User: An arginine on a helix of FliM, the flagellar motor switch protein of Caulobacter vibrioides, meets two tryptophans and a glutamate of a 94-residue minibinder.

Target: MADELDDQAAMAQWASENPPGGGEGVNEFGDFSGGMGGWDDGGGDGASERILNQDEIDSLLGFDLSGDGSDDRTGIRAIINSALVSYERLPMLEIVFDRLVRLMTTSLRNFTSDNVEVSLDNISSIRFGDYLNSIPLPAILAVFRAEELDNYGLLTVDSNLIYSIVDVLLGGRRGTAAMRIEGRPYTTIERVLVQRMIEVVLHDLKSAFEPLHPVSFSLDRLETNPRFAAIARPANAAILVKLRIDMEDRGGRIELLLPYATLEPIRKMLLQQFMGEKFGRDNIWEGHLATELWTTQMEVRAVLDEQQVPLSRVLNMQVGDTLMLNATPDSLVELRAGAIPLTRGRMGRRNHSIAVRAEAPLTPAAKKAVQKLK

Starting binder: SDEELEEIKQRVSELRDKIEQLKERLEEAGDPELLRKLMIEIWELLLEVWRLWIELLRLEEGDPEELDKLAEELQELEEEIRKLFYEVDEMRFG

Predicted starting complex, target first:
């Protein structure tokens, strides 16, 4: 039962159990990577949008016998909900981060007096301990407090962005420009400049949350050693938001980490699905549809002709019968994806296969669909 | 240049005046909408202090003692603005 989830789950389970008896240590964790691809029934997760590791599955199984009627067991419910929330999509949080990106673009242009563009690279779930171990050093880690949520988050600024911000803000100072040597400790001025940029970002984060739920974000401290940024237990799940900051031919990354426990007081608001079909089109619903269209393979049909024929003729059709089409070998074929006409093309041969060469631009209906993907 | 330093000095003086006016408005504030507007103004003052401090750092010329005193004044102004920020924040939630 407790074997053969992914290697990361096995290592987390060993680390969390306190067992001297499991004390074959790192070697056992390494050996799991060589053991196999055999996964338990959790392999059904390959088709789902959730990723559950073995530790979370075992925890759920351990609580199911006693926990479903769970008003009396709020502590156990909180633990179970924390594990489940780590793999649950939070649609309203995506809206908040889309808003954050737009606010940050404006605020950072103001802060730097330079051409800055902020974009959202990724929103994902990650275990807190795995995140801390993954941070490329040197970096600045800001521990911040979400005041109304009575909990903490982490904001990481990579080395490239640190020096990009310092250079942009202090450009023209010869001594400052000459200090772009990686690996050295950050100076007091560099730390202050980065702290001020972080406070601008936290202020934008407050503004991004305002339409959903007012939350103030205050900077608690700056760290350069991830060991001192332990705001959650290593096994706890968190949302990781990766942001890219582009400044002409320089820039870097900001990563925002919010433990699910930090978001728990507003979880119900974050789970609300937009009512696109009821209230028309909103940006989130259209954005998700457009993303699926760009990444989905579609069936394309080449239609030679369509005719209405009597049903009796269809039912009496025999092998050898001829159906005359209103098409010639030179006729254009219409390419369709479902009901949407894409273009028209000419049939021909490429290599040893029949092929259709597009002869017209995309139809207005197809262009509208492509436009929505941007 | 001496002209840039004098401009920074004037902007610091204007900033101090704005902070004092804001303190007076805060003592009379009780309306949630007024408190929200004050939070925005306090934030903008903080950004101006940071801008002035950066401009001071970029100066290549000037009396070092005068530059140090001005930097200390900007730091004092920042501390005052941060206190106002926390006071208004408490009024909104308390």
């Amino acid at each position: 039962m407790a074997d053969e989830l992914d290697d990361q789950a096995a290592m987390a389970q060993w680390a969390s159990e306190n067992p001297p008896g499991g004390g074959e240590g790192v070697n056992e964790f390494g050996d799991f990577s060589g053991g196999m691809g055999g996964w338990d029934d959790g392999g059904g997760d390959g088709a789902s949008e959730r990723i559950l590791n073995q530790d979370e599955i075992d925890s759920l199984l351990g609580f199911d016998l006693s926990g479903d009627g769970s008003d009396d067991r709020t502590g156990i419910r909180a633990i179970i909900n924390s594990a489940l929330v780590s793999y649950e999509r939070l649609p309203m949080l995506e809206i908040v981060f889309d808003r954050l990106v737009r606010l940050m673009t404006t605020s950072l242009r103001n802060f730097t007096s330079d051409n800055v563009e902020v974009s959202l690279d990724n929103i994902s779930s990650i275990r807190f301990g795995d995140y801390l171990n993954s941070i490329p050093l040197p970096a600045i880690l800001a521990v911040f407090r979400a005041e109304e949520l009575d909990n903490y988050g982490l904001l990481t600024v990579d080395s490239n962005l640190i020096y990009s911000i310092v250079d942009v803000l202090l450009g023209g100072r010869r001594g400052t420009a000459a200090m772009r040597i990686e690996g050295r400790p950050y100076t007091t001025i560099e730390r202050v400049l980065v702290q001020r940029m972080i406070e601008v970002v936290l202020h934008d984060l407050k503004s991004a949350f305002e339409p959903l739920h007012p939350v103030s974000f205050s900077l608690d401290r700056l760290e350069t050693n991830p060991r001192f940024a332990a705001i959650a237990r290593p096994a706890n799940a968190a949302i990781l938001v990766k942001l890219r900051i582009d400044m002409e031919d320089r820039g870097g990354r900001i990563e925002l980490l919010l433990p699910y426990a930090t978001l728990e007081p507003i979880r119900k608001m974050l789970l609300q699905q937009f009512m696109g079909e009821k209230f028309g089109r909103d940006n989130i619903w259209e954005g998700h549809l457009a993303t699926e269209l760009w990444t989905t393979q579609m069936e394309v049909r080449a239609v030679l002709d369509e005719q209405q024929v009597p049903l009796s003729r269809v039912l009496n059709m025999q092998v050898g019968d001829t159906l005359m089409l209103n098409a010639t070998p030179d006729s254009l074929v219409e390419l369709r994806a479902g009901a949407i006409p894409l273009t028209r093309g000419r049939m021909g041969r490429r290599n040893h296969s029949i092929a259709v060469r597009a002869e017209a631009p995309l139809t207005p209906a197809a262009k509208k669909a492509v436009q929505k993907l941007k | 240049s001496d002209e840039e330093l004098e401009e920074i000095k004037q902007r610091v003086s204007e900033l101090r005046d704005k902070i004092e006016q804001l303190k007076e408005r805060l003592e009379e504030a009780g309306d949630p909408e007024l408190l929200r507007k004050l939070m925005i103004e306090i934030w903008e003052l903080l950004l101006e202090v940071w801008r002035l401090w950066i401009e001071l750092l970029r100066l290549e010329e000037g009396d070092p003692e005068e530059l140090d005193k001005l930097a200390e004044e900007l730091q004092e102004l920042e501390e005052e603005i941060r206190k106002l920020f926390y006071e208004v924040d408490e009024m909104r939630f308390g």

Expert: That is target R196, facing binder helices 2 and 3. All structures and binding effects here are computed, with no experimental test.

User: The start is our working design. Its E78, on helix 3, forms a salt bridge with target R196. True or false: E78D weakens predicted binding.

Expert: True, greatly, and no reliable pose emerges. Aspartate keeps the charge but may be too short to reach the arginine.

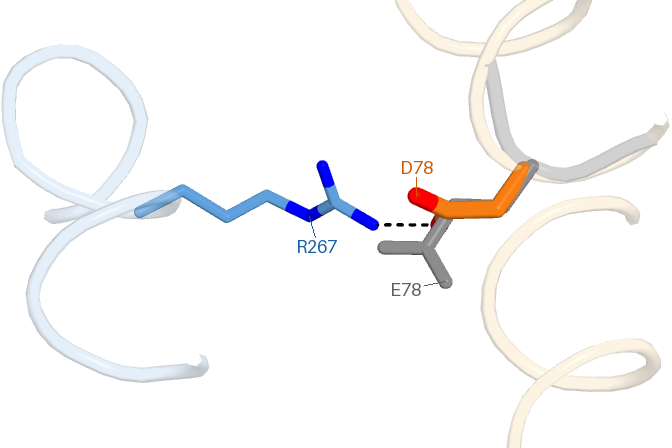
E78D with target R267, showing the old side chain in gray, the new in orange and target residues in blue. Only one of the repeated predictions is pictured each time, with dashes for its possible hydrogen bonds; the description keeps to bonds found in a majority of the models.

User: On helix 2, W43 rests against target V200 and H203, and I54 against target L169 and L193. Is W43T/I54G tighter, looser or the same?

Expert: Far looser in the prediction, with no clear placement. Both mutations remove hydrophobic bulk, so either could be responsible.

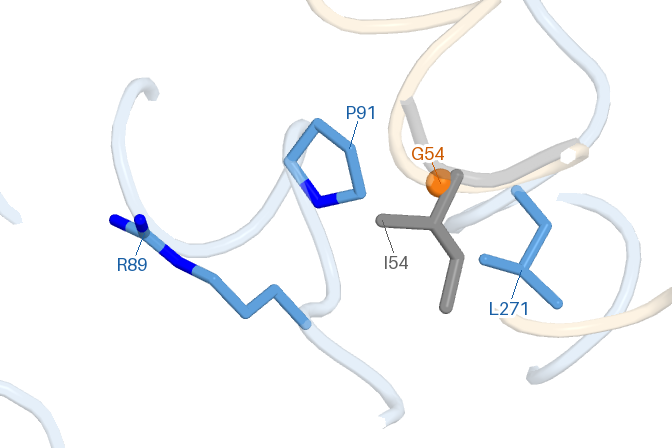
I54G with target R89, P91 and L271.

User: On helix 3, R82 pairs with target E199, while D89 grazes target S216. Does R82I/D89M leave binding increased, decreased or unchanged?

Expert: Predicted binding is sharply decreased. The binder sits differently, with I82 against target M1, E4 and T188, and M89 against target V192, L193 and R196. Trading two charges for hydrophobic groups may favor this other arrangement.

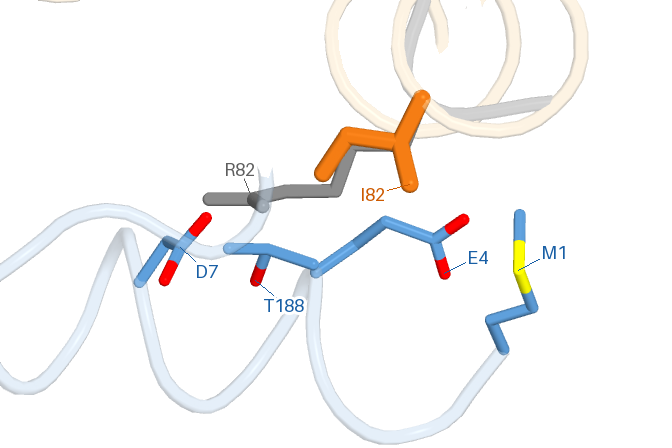
R82I with target M1, E4, D7 and T188.

User: W50, on helix 2, lies against target R196 and E199. True or false: the W50M candidate binds less well.

Expert: True, it is expected to bind far less well, and its pose is uncertain. Methionine probably cannot replace a broad ring lying across those long side chains.

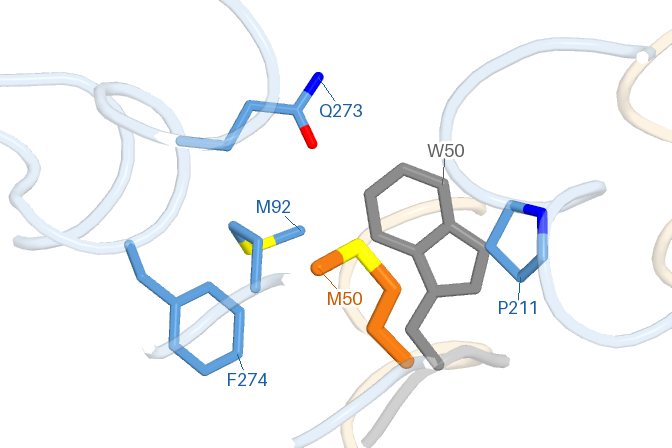
W50M with target M92, P211, Q273 and F274.

User: What is the verdict on W43F alone, changing the ring that covers target V200 and H203?

Expert: Much looser, as modelled, with no dependable pose. Being aromatic seems insufficient here; tryptophan's size or ring NH may matter.

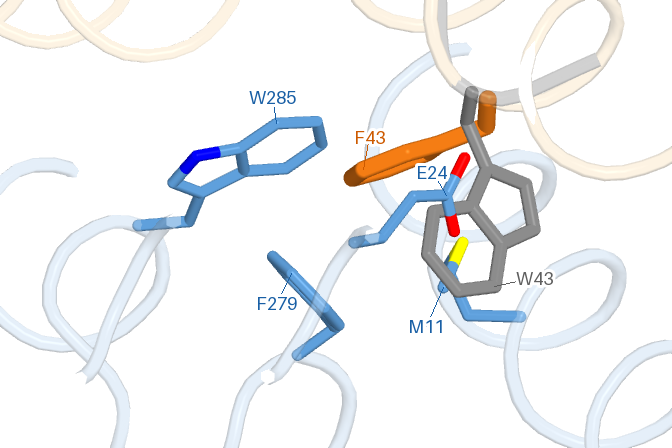
W43F with target M11, E24, F279 and W285.

User: R51, on helix 2, brushes target N110, as D89 does target S216. How would you classify R51K/D89E?

Expert: Predicted binding is increased, and this becomes the working design. K51 makes no lasting target contact, while E89 forms a salt bridge with target K206. Glutamate's extra reach is the likely reason, though neither mutation is isolated.

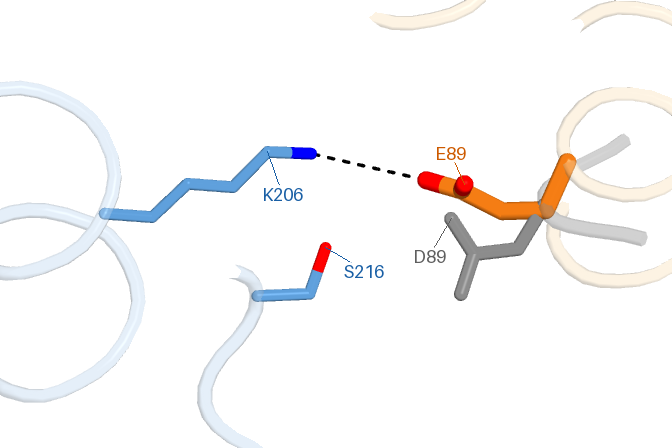
D89E with target K206 and S216.

User: W50 covers target R196 and E199, and R58, also on helix 2, leans on target L170. True or false: W50I/R58E binds less well than the working design.

Expert: True, by a wide computed margin, and no pose is convincing. Losing the ring may suffice, given W50M, so the charge reversal's share is unknown.

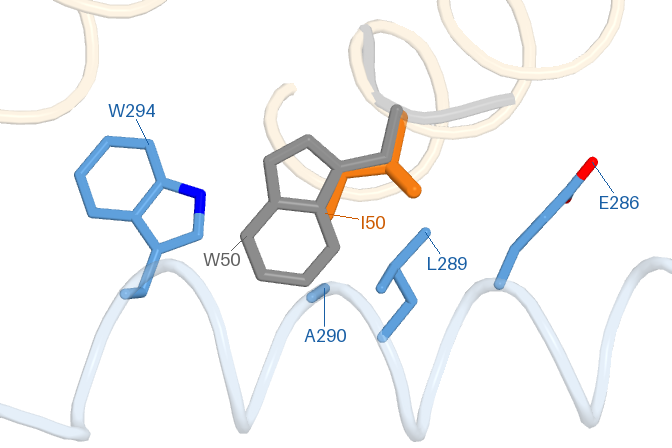
W50I with target E286, L289, A290 and W294.

User: W43 sits on target V200 and H203, and F93, on helix 3, just reaches target E148. Tighter, looser or the same with W43Q/F93L?

Expert: Far looser by prediction, without a settled placement. The W43F result suggests the missing tryptophan could explain this, whatever L93 does.

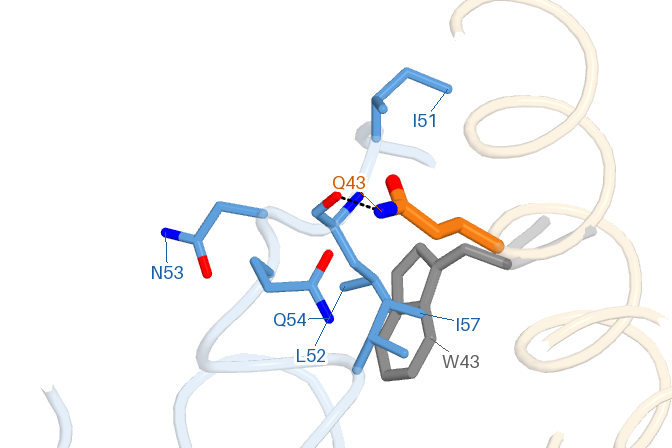
W43Q with target I51, L52, N53, Q54 and I57.

User: E78 and E89 pair with target R196 and K206, respectively. Does E78H/E89D increase binding, decrease it or leave it unchanged?

Expert: It greatly decreases modelled binding, leaving the pose in doubt. Histidine lacks the negative charge and aspartate is shorter, so both salt bridges plausibly suffer.

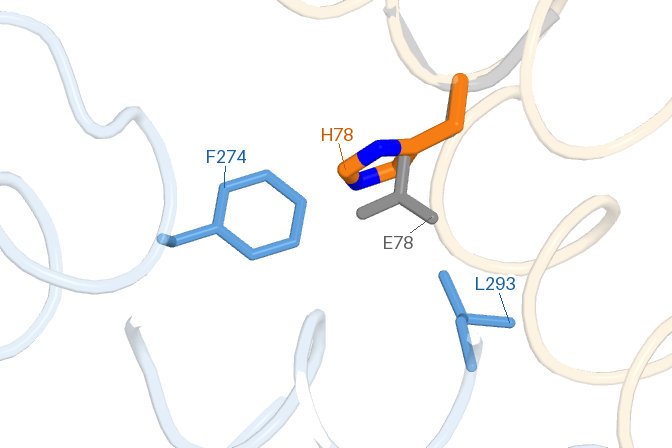
E78H with target F274 and L293.

User: I40, on helix 2, has no consistent target partner, and F93 skims target E148. True or false: I40E/F93R weakens binding.

Expert: False; this candidate is predicted to bind better and becomes the working design. The pose shifts, E40 lightly touches target H203, and R93 lies against target E147 while forming a salt bridge with target E148. A positive charge probably suits that acidic pair, although E40 may contribute too.

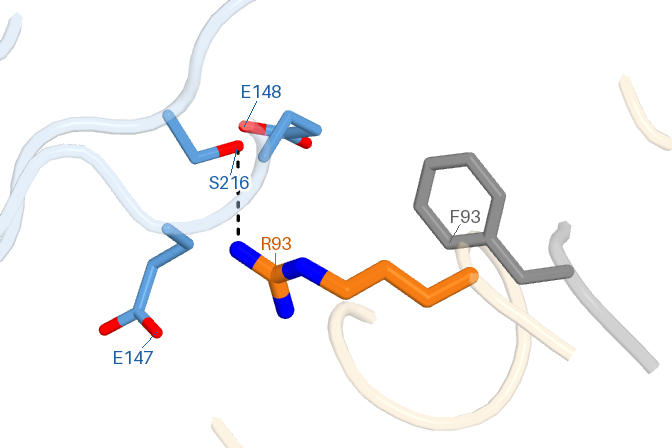
F93R with target E147, E148 and S216.

User: E40 now grazes target H203, and R82 pairs with target E199. What is the verdict on E40I/R82Q?

Expert: Much looser in the computation, with no trustworthy pose. Earlier working designs tolerate I40, which points toward the lost charge at 82 without proving it.

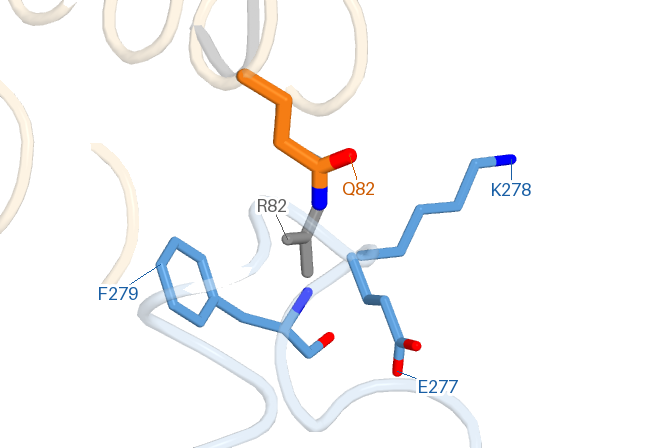
R82Q with target E277, K278 and F279.

User: L57, on helix 2, nestles against target L170 and I189. Classify binding with L57E: increased, decreased or unchanged?

Expert: Strongly decreased, the prediction says, and the binder finds no definite position. Burying a charge against those hydrophobic residues is probably costly.

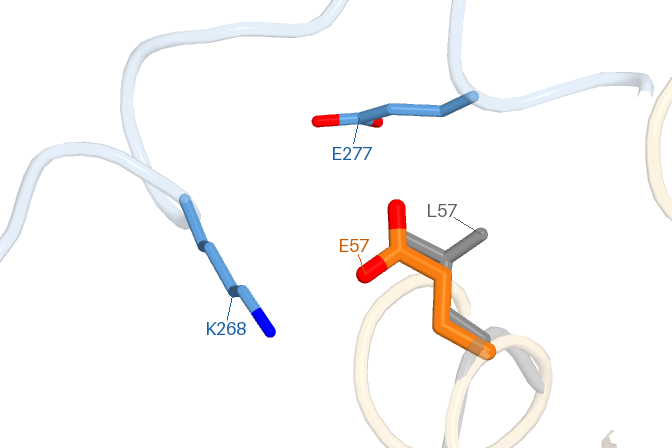
L57E with target K268 and E277.

User: In the working design, W43 contacts target E199, V200 and H203. True or false: W43M loosens binding.

Expert: True, expected binding is far weaker, and the placement is unreliable. A flexible hydrophobic chain apparently cannot stand in for the large, rigid ring.

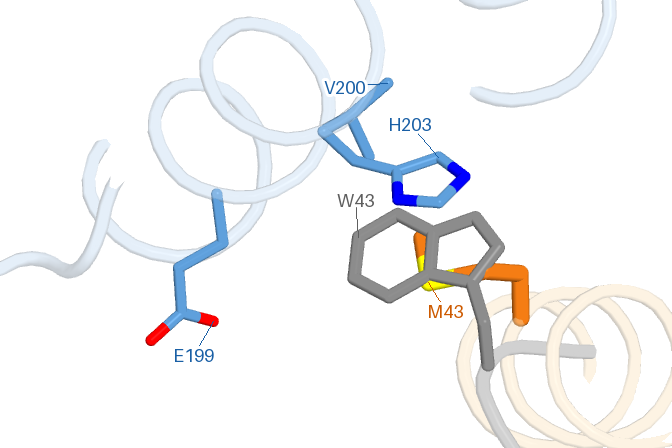
W43M with target E199, V200 and H203.

User: M39, on helix 2, makes marginal contact with target K206, and R58 rests on target L170. Is M39Q/R58V tighter, looser or the same?

Expert: Tighter, as predicted, so both mutations carry forward. Q39 hydrogen-bonds to target K206, and V58 keeps the contact with target L170. As the pose shifts, binder F85 meets target H203 and binder R92 gains a salt bridge with target E210, while binder W53 loses target L193. The added contacts may explain the gain, but neither mutation can be credited alone.

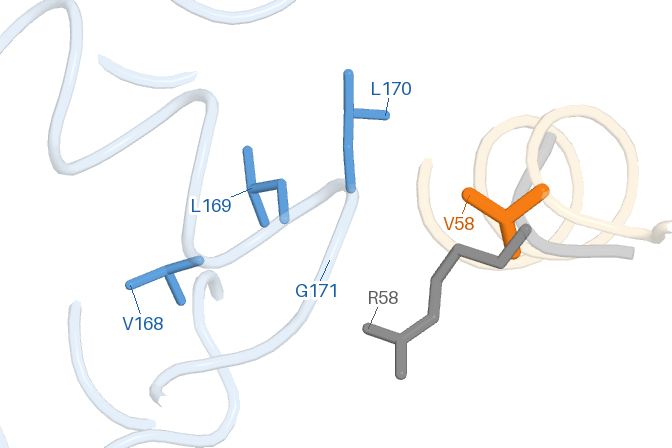
R58V with target V168, L169, L170 and G171.

User: Which candidate ranks highest overall?

Expert: The one carrying M39Q/I40E/R51K/R58V/D89E/F93R. Its predicted binding is far better than the start's, and its interface is modelled with confidence.

Final binder: SDEELEEIKQRVSELRDKIEQLKERLEEAGDPELLRKLQEEIWELLLEVWKLWIELLVLEEGDPEELDKLAEELQELEEEIRKLFYEVEEMRRG

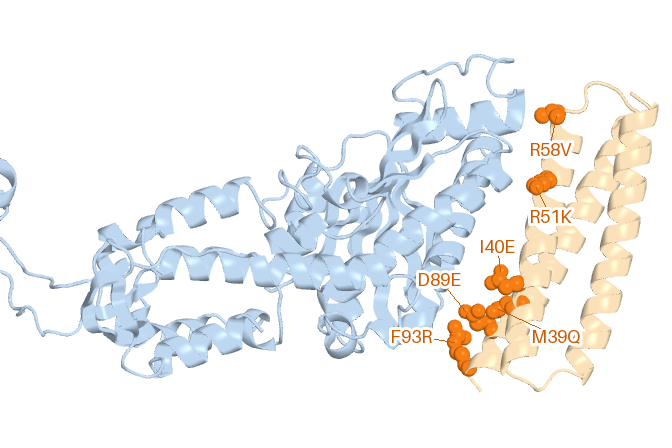
The final complex, with the target pale blue, the binder pale orange and side chains that differ from the start as orange spheres.

User: What does this target want from a binder?

Expert: The predictions favor a hydrophobic face on helix 2, with tryptophan at 43 over target V200 and H203, tryptophan at 50 against target F111, R196 and E199, and leucine at 57 beside target I189. Binder W53, I54 and V58 complete that face, though none is varied alone.

Around it, they favor long, complementary charges on helix 3: E78 for target R196, R82 for target E199, E89 for target K206 and R93 for target E148. Binder Q39 and E40 add hydrogen bonds to target K206 and H203 in the final model. Apart from E78, the evidence for these polar positions comes from paired mutations.

The changes to avoid, by these predictions, are smaller side chains at 43 or 50, a negative charge at 57, a shorter acid at 78 and, less certainly, an uncharged residue at 82.